Target, a DUF5329 domain-containing protein: MPHSRKLRSLLGALLLISMGAQAAVDEKAQREITQLLDFVEHSGCQFIRNGSEYPAAEARAHLQKKLDYLENKNMVSSAEDFIERAATKSSMSGQRYQVDCPAGKQDSSAWLNDELKRLRQPQ

Starting nanobody: EVQLVESGGGLVQPGGSLTLSCAASGFTFSDYEFAWYRQAPGKKRELVAYISRDGSTTYMKSVKGRFTISRDNAKNSVYLQMNSLRAEDTAVYYCAAAEEGLDDYYWGQGTLVTVSS

Structure prediction before any mutation:
């Protein structure tokens, strides 16, 4: 009956690895999402939600609230998840979010996906 | 402590009108967006009308021009004026609320609207 003590030790180690792996996997996503939020805040653009325009600082604050909600529910594991779930459309109204920059108006999701591609390009 | 209480449902003839009310409490009303959803027997719950924090509105295609959503921040209440009612409008109507842009909805208990000749 000596095998039962080794199994208990291995199960304890697996649980610790599980908890550590969850924390470590989000580091890339956290960095990229922070970079996207900074990009929004410093963009000089107007942000359109449900027919109303918001300045960049309010848009950053709104996206931060959505990120906090999604993280609390474990519903975001990547920057792509963040863009899709927080920055694409209003879940209640169904209207797509848009950004109005000097270069023109476009979907916020397309605008953020373009920046994500830029962030990921090698030097 | 968040509560949404719908009222104003009932039986009405085709072509008639009803006003639904949703009294909200337990949160800062002016920070929230609201919607009316409806669910007919055997069907999925569907968005009927939406109103943003700032008063911008959206309607499903089949009710546009007949229904009007409004809000009164002083009374902490949301309304749905339903005109030219049709049999297909028969459903339980639910008030929903969320802090703007969030997917964590609060729901009322529902109020039944029956449109029948």
């Amino acid at each position: 009956m000596p095998h039962s003590r080794k199994l208990r030790s291995l199960l304890g180690a697996l649980l610790l690895i599980s908890m550590g792996a969850q924390a470590a996997v989000d580091e890339k996503a956290q960095r990229e999402i922070t970079q996207l939020l900074d990009f929004v805040e410093h963009s000089g653009c107007q942000f359109i939600r449900n027919g109303s325009e918001y300045p960049a600082a309010e848009a950053r604050a709104h996206l931060q609230k959505k990120l906090d909600y999604l993280e609390n529910k474990n519903m975001v594991s990547s920057a792509e998840d963040f863009i899709e779930r927080a920055a694409t459309k209003s879940s209640m109204s169904g209207q797509r979010y848009q950004v109005d920059c000097p270069a023109g108006k476009q979907d916020s999701s397309a605008w953020l996906n373009d920046e994500l591609k830029r962030l990921r390009q090698p030097q | 402590e968040v509560q949404l209480v719908e009222s104003g449902g009932g039986l009405v003839q085709p072509g008639g009108s009803l006003t639904l009310s949703c009294a909200a409490s337990g949160f800062t009303f002016s920070d929230y967006e609201f919607a009316w959803y409806r669910q007919a027997p055997g069907k999925k719950r569907e968005l009927v009308a939406y109103i943003s924090r700032d008063g911008s509105t959206t309607y499903m295609k089949s009710v546009k021009g007949r229904f009007t959503i409004s809000r009164d921040n002083a009374k902490n209440s949301v309304y749905l004026q339903m005109n030219s009612l049709r049999a297909e409008d028969t459903a339980v109507y639910y008030c929903a609320a969320a802090e703007e842009g969030l997917d964590d909805y609060y729901w009322g208990q529902g109020t039944l609207v029956t449109v029948s000749s």

The target site comprised a strand-and-loop segment (Arg49 to Tyr54), a helical face bearing Glu58, Lys65, Lys66, Tyr69 and Lys73, and a loop around Met92. All structures and binding effects were computed, not measured. Numbering is sequential along each chain, and all substitutions were in the binder. Each variant was built on and compared with the reference, the best design so far.

## Variant 1

The variant combining Ala96 to Asp and Tyr105 to Asn was predicted to bind less tightly than the starting design. In CDR3, Tyr105 had packed against target Ser91 and Met92 and hydrogen-bonded to their backbone, while Ala96 grazed Met92. No reliable pose emerged, possibly reflecting the lost ring or a new charge beside methionine.

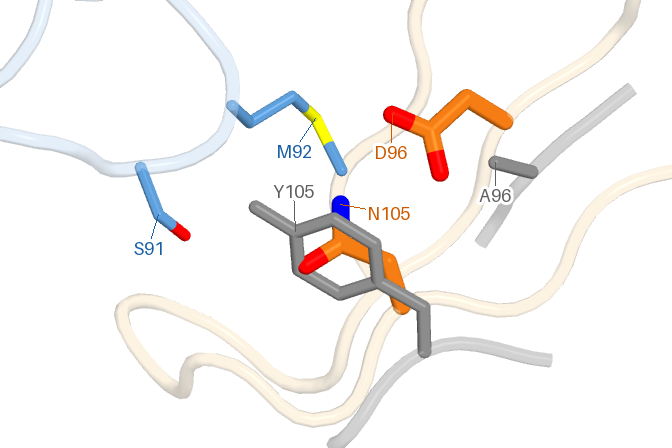
Ala96 to Asp and Tyr105 to Asn (old side chains gray, new orange) beside target Ser91 and Met92 (blue). Only one of the repeated predictions is pictured each time, with dashes for its possible hydrogen bonds; only those that persist from model to model count as bonds in the text.

## Variant 2

Tyr50 to Arg with Thr58 to Ala made predicted binding far worse. In CDR2, Tyr50 had hydrogen-bonded to target Asn50 and lain against Met92 and Ser93, while Thr58 bonded to target Gln95. The variant could not be placed confidently; arginine may suit this uncharged patch poorly.

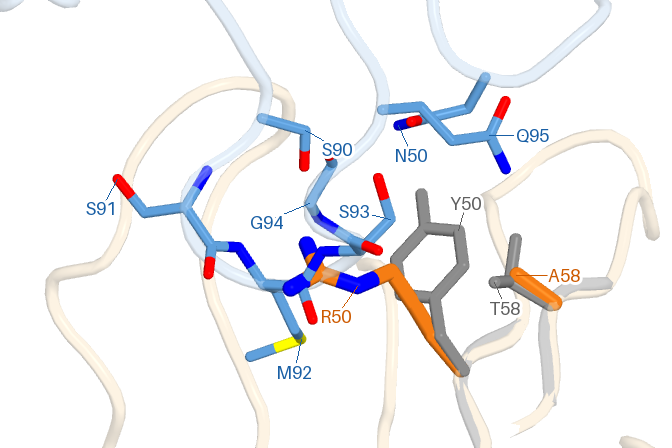
Tyr50 to Arg and Thr58 to Ala, overlaid on the reference pose, near target Asn50, Met92 and Gln95.

## Variant 3

For Thr58 to Val with Asp103 to Glu, the prediction was strongly favorable, and this variant became the reference. Val58 traded a hydrogen bond with target Gln95 for packing. In CDR3, Glu103 gave up aspartate's bond to target Ser91 and rested against both Ser91 and Tyr69. Binder Asp104 gained a hydrogen bond to target Tyr69 and a salt bridge to Lys73, while binder Tyr105 exchanged packing on target Ser91 for another hydrogen bond. The longer glutamate may have seated CDR3 better.

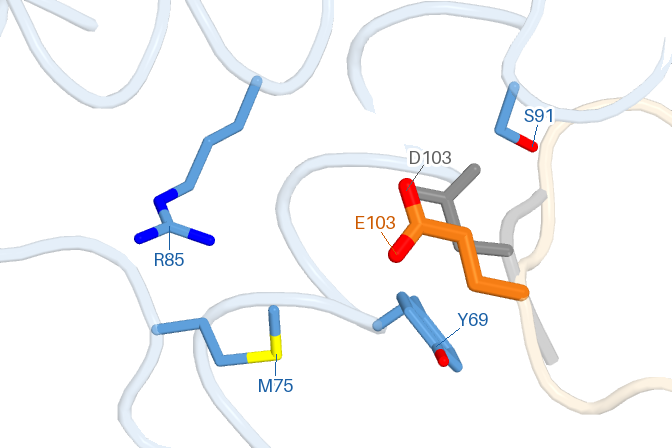
Asp103 to Glu among target Tyr69, Arg85 and Ser91.

## Variant 4

With Glu103 to Asp and Tyr105 to Asp, the nanobody was expected to bind far less tightly. The changes shortened the side chain spanning target Tyr69 and Ser91 and removed the ring lying on target Met92. No dependable pose remained.

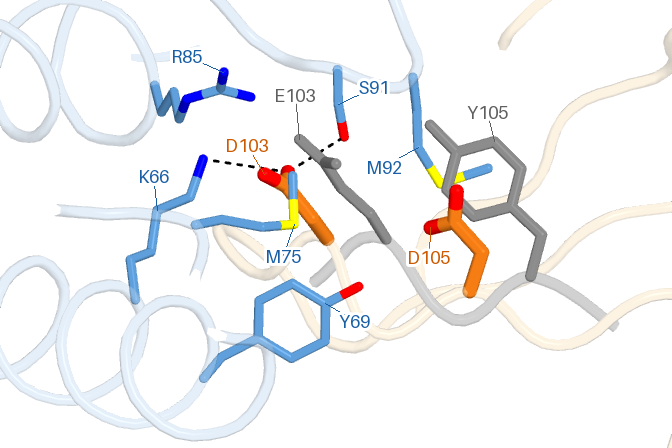
Glu103 to Asp and Tyr105 to Asp near target Tyr69, Ser91 and Met92.

## Variant 5

Glu33 to Ala with Asp104 to Thr greatly weakened modelled binding. Glu33 in CDR1 had contacted target Met92, and Asp104 had engaged target Tyr69 and Lys73. The new arrangement was uncertain, but neutral threonine could not have preserved the salt bridge.

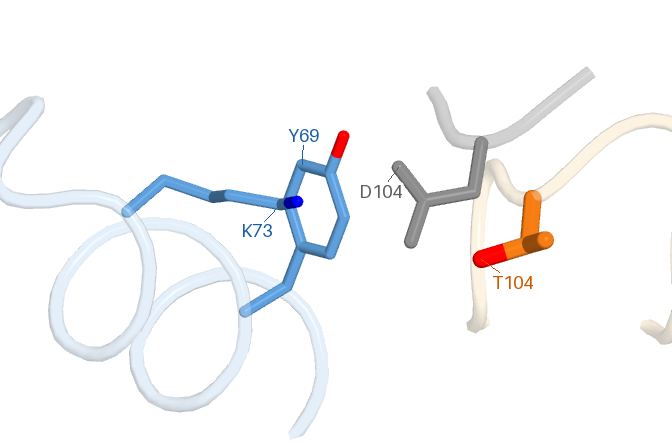
Asp104 to Thr beside target Tyr69 and Lys73.

## Variant 6

The computed effect of Asp54 to Arg with Val58 to Lys was favorable, and both were carried forward. In CDR2, Asp54 had hydrogen-bonded to target Ser52. Arg54 instead bonded to the backbone of target Glu53, lay against Tyr54 and formed a salt bridge with Glu58. Binder Lys58 retained packing on target Gln95 and added a bond to the Ser93 backbone. Greater reach and positive charge plausibly helped, although binder Leu102 lost contact with target Lys65.

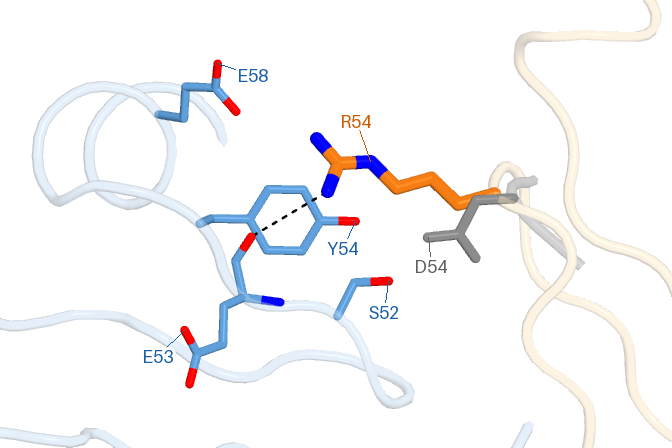
Asp54 to Arg beside target Ser52, Glu53, Tyr54 and Glu58.

## Variant 7

The variant carrying Arg54 to Gly and Tyr105 to Phe was predicted to bind less tightly. Gly54 kept none of arginine's contacts. Phe105 still lay against target Ser91 and Met92 but, lacking the hydroxyl, lost the hydrogen bonds. Either loss could have contributed.

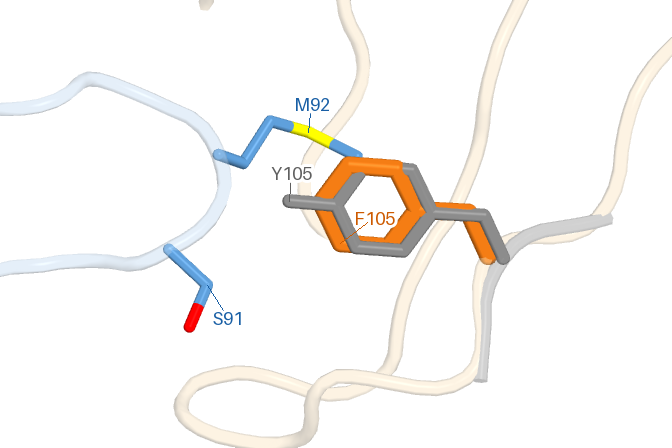
Tyr105 to Phe beside target Ser91 and Met92.

## Variant 8

Ser56 to Ile with Glu103 to Asp made computed binding much worse. Ser56 in CDR2 had hydrogen-bonded to the backbone of target Asn50, whereas isoleucine only brushed Asn50 and Ser52. Asp103 still touched target Tyr69 but replaced packing on Ser91 with a hydrogen bond, which apparently did not compensate.

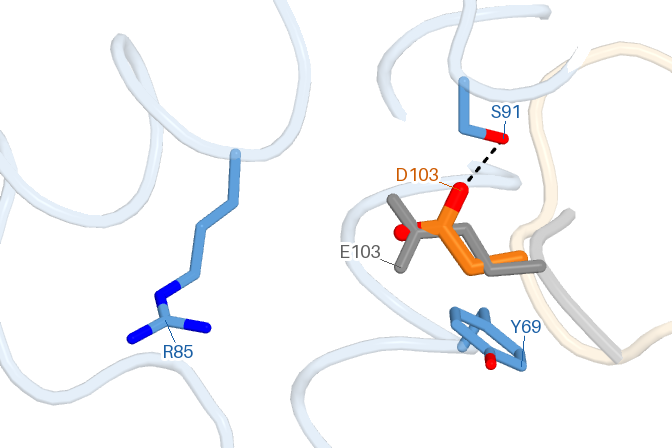
Glu103 to Asp among target Tyr69, Arg85 and Ser91.

## Variant 9

For Glu33 to Arg with Tyr105 to His, the prediction was strongly unfavorable. Both original residues had packed against target Met92, and no trustworthy pose was obtained without them. The charge reversal or the smaller, more polar ring may have disrupted this cluster.

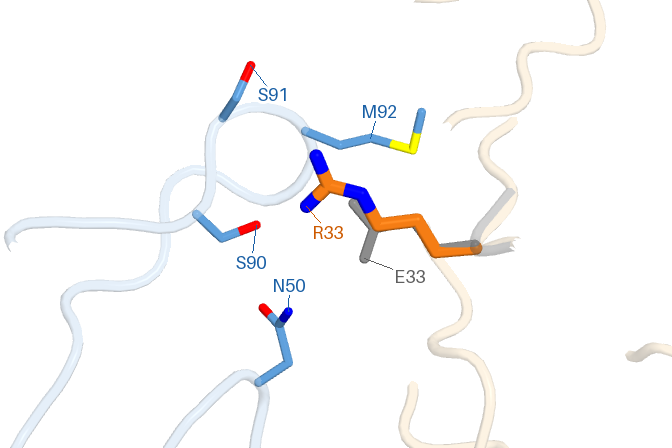
Glu33 to Arg, overlaid on the reference pose, near target Asn50 and Met92.

## Variant 10

With Arg54 to Gly and Glu103 to Asp, binding was expected to be far weaker. Gly54 merely grazed target Ser52, forfeiting the salt bridge to target Glu58. Asp103 again bonded to target Ser91 instead of packing on it. A new hydrogen bond between binder Glu33 and target Asn50 seemed insufficient to offset this.

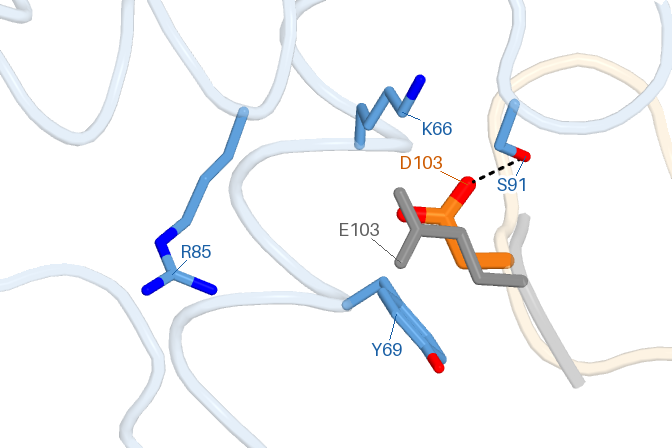
Glu103 to Asp near target Lys66, Tyr69 and Ser91.

## Variant 11

Arg54 to Gly with Lys58 to Thr sharply reduced predicted binding. Gly54 made no lasting contact, and Thr58 hydrogen-bonded to target Gln95 but lost lysine's packing there and its bond to the target Ser93 backbone. This supported a role for long, basic side chains in CDR2.

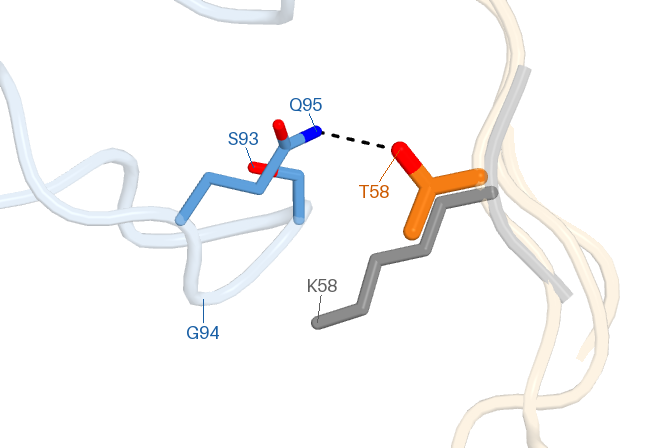
Lys58 to Thr beside target Ser93, Gly94 and Gln95.

## Variant 12

The modelled effect of Tyr50 to Phe with Arg54 to Ile was unfavorable. Phe50 preserved the ring's packing but could not hydrogen-bond to target Asn50. Ile54 rested on target Ser52 in place of arginine's contacts, and binder Leu102 regained target Lys65. Nonpolar contact appeared not to replace the lost polar interactions.

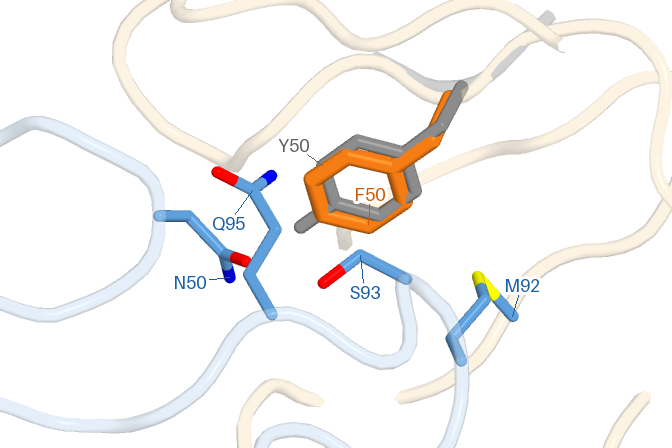
Tyr50 to Phe among target Asn50, Met92 and Ser93.

## Variant 13

The variant pairing Ala35 to Pro with Tyr50 to Thr was predicted to bind far less tightly. Both original residues had contacted target Met92, and the variant had no well-defined pose. Threonine probably lacked the ring's reach, and proline may have strained the backbone.

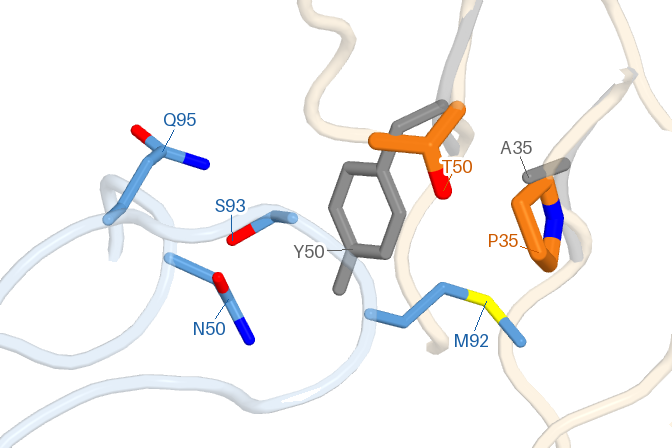
Ala35 to Pro and Tyr50 to Thr, overlaid on the reference pose, near target Asn50, Met92 and Ser93.

## Variant 14

Glu33 to Leu with Gly101 to Asp made modelled binding far worse. Leu33 maintained contact with target Met92. Gly101 in CDR3 had only skimmed target His62 and Lys66, whereas Asp101 hydrogen-bonded to target Asn50, Ser90, Ser91 and Tyr97. Binder Glu103 lost its packing on target Ser91, but contacts were mostly gained and did not explain the result. Burying a carboxylate may have been costly.

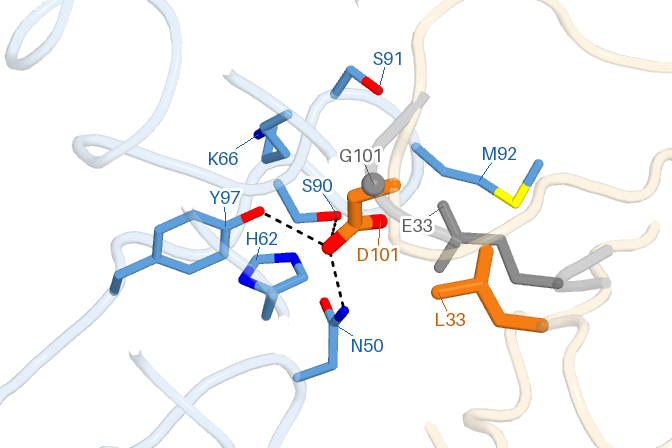
Glu33 to Leu and Gly101 to Asp near target Asn50, Ser90, Met92 and Tyr97.

## Variant 15

For Glu100 to Asn with Tyr105 to Glu, the prediction was strongly unfavorable. The substitutions removed the CDR3 charge that paired with target Arg49 and replaced the ring beside target Met92 with an acid. The complex could not be modelled reliably.

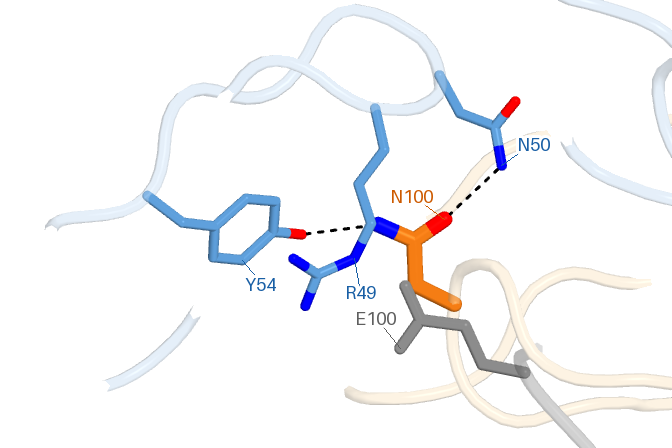
Glu100 to Asn near target Arg49, Asn50 and Tyr54.

## Variant 16

With Arg53 to Val and Gly101 to Ala, the nanobody was expected to bind more tightly, and it became the reference. In CDR2, Arg53 had made no stable contact, and valine only brushed target Tyr54. Ala101 packed against target Lys65 and Lys66, and binder Glu99 added packing on Lys65. The methyl group plausibly filled space left by glycine, although neither substitution was tested alone.

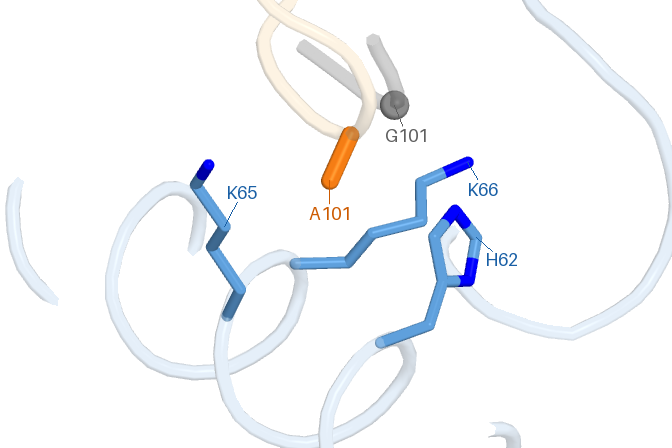
Gly101 to Ala beside target His62, Lys65 and Lys66.

## Final design and target preferences

Variant 16 ranked highest and was predicted to bind far better than the start: EVQLVESGGGLVQPGGSLTLSCAASGFTFSDYEFAWYRQAPGKKRELVAYISVRGSTKYMKSVKGRFTISRDNAKNSVYLQMNSLRAEDTAVYYCAAAEEALEDYYWGQGTLVTVSS

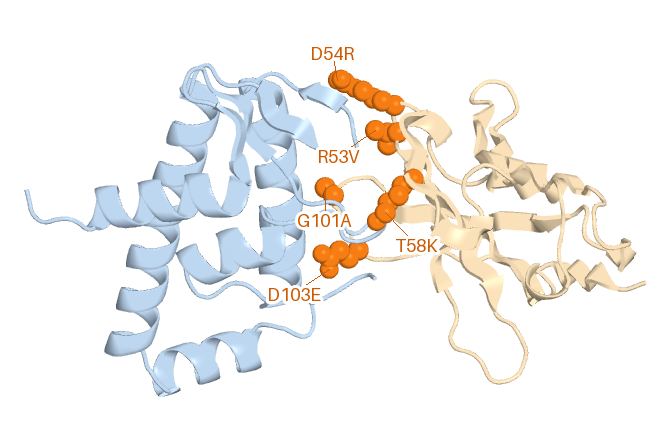
The final complex, with the target pale blue, the binder pale orange and side chains differing from the start as orange spheres.

The retained changes were Val53, Arg54, Lys58, Ala101 and Glu103. Because substitutions came in pairs, preferences at single positions remained inferences.

The predictions favored surrounding target Met92 with binder Glu33, Ala35, Tyr50 and Tyr105, the tyrosines supplying both packing and hydrogen bonds. In CDR2, they favored long, basic residues at 54 and 58, reaching target Glu58 and Ser93 respectively, and a small hydrogen-bonding residue at 56. In CDR3, they favored acids at 99, 100 and 104, facing target Lys65, Arg49 and Lys73 respectively, along with alanine at 101 and glutamate at 103.

Changes to avoid, judging by the predictions, were replacing either tyrosine, even with phenylalanine, shortening residue 54 or 103, neutralizing 100 or 104, and introducing proline at 35 or aspartate at 101.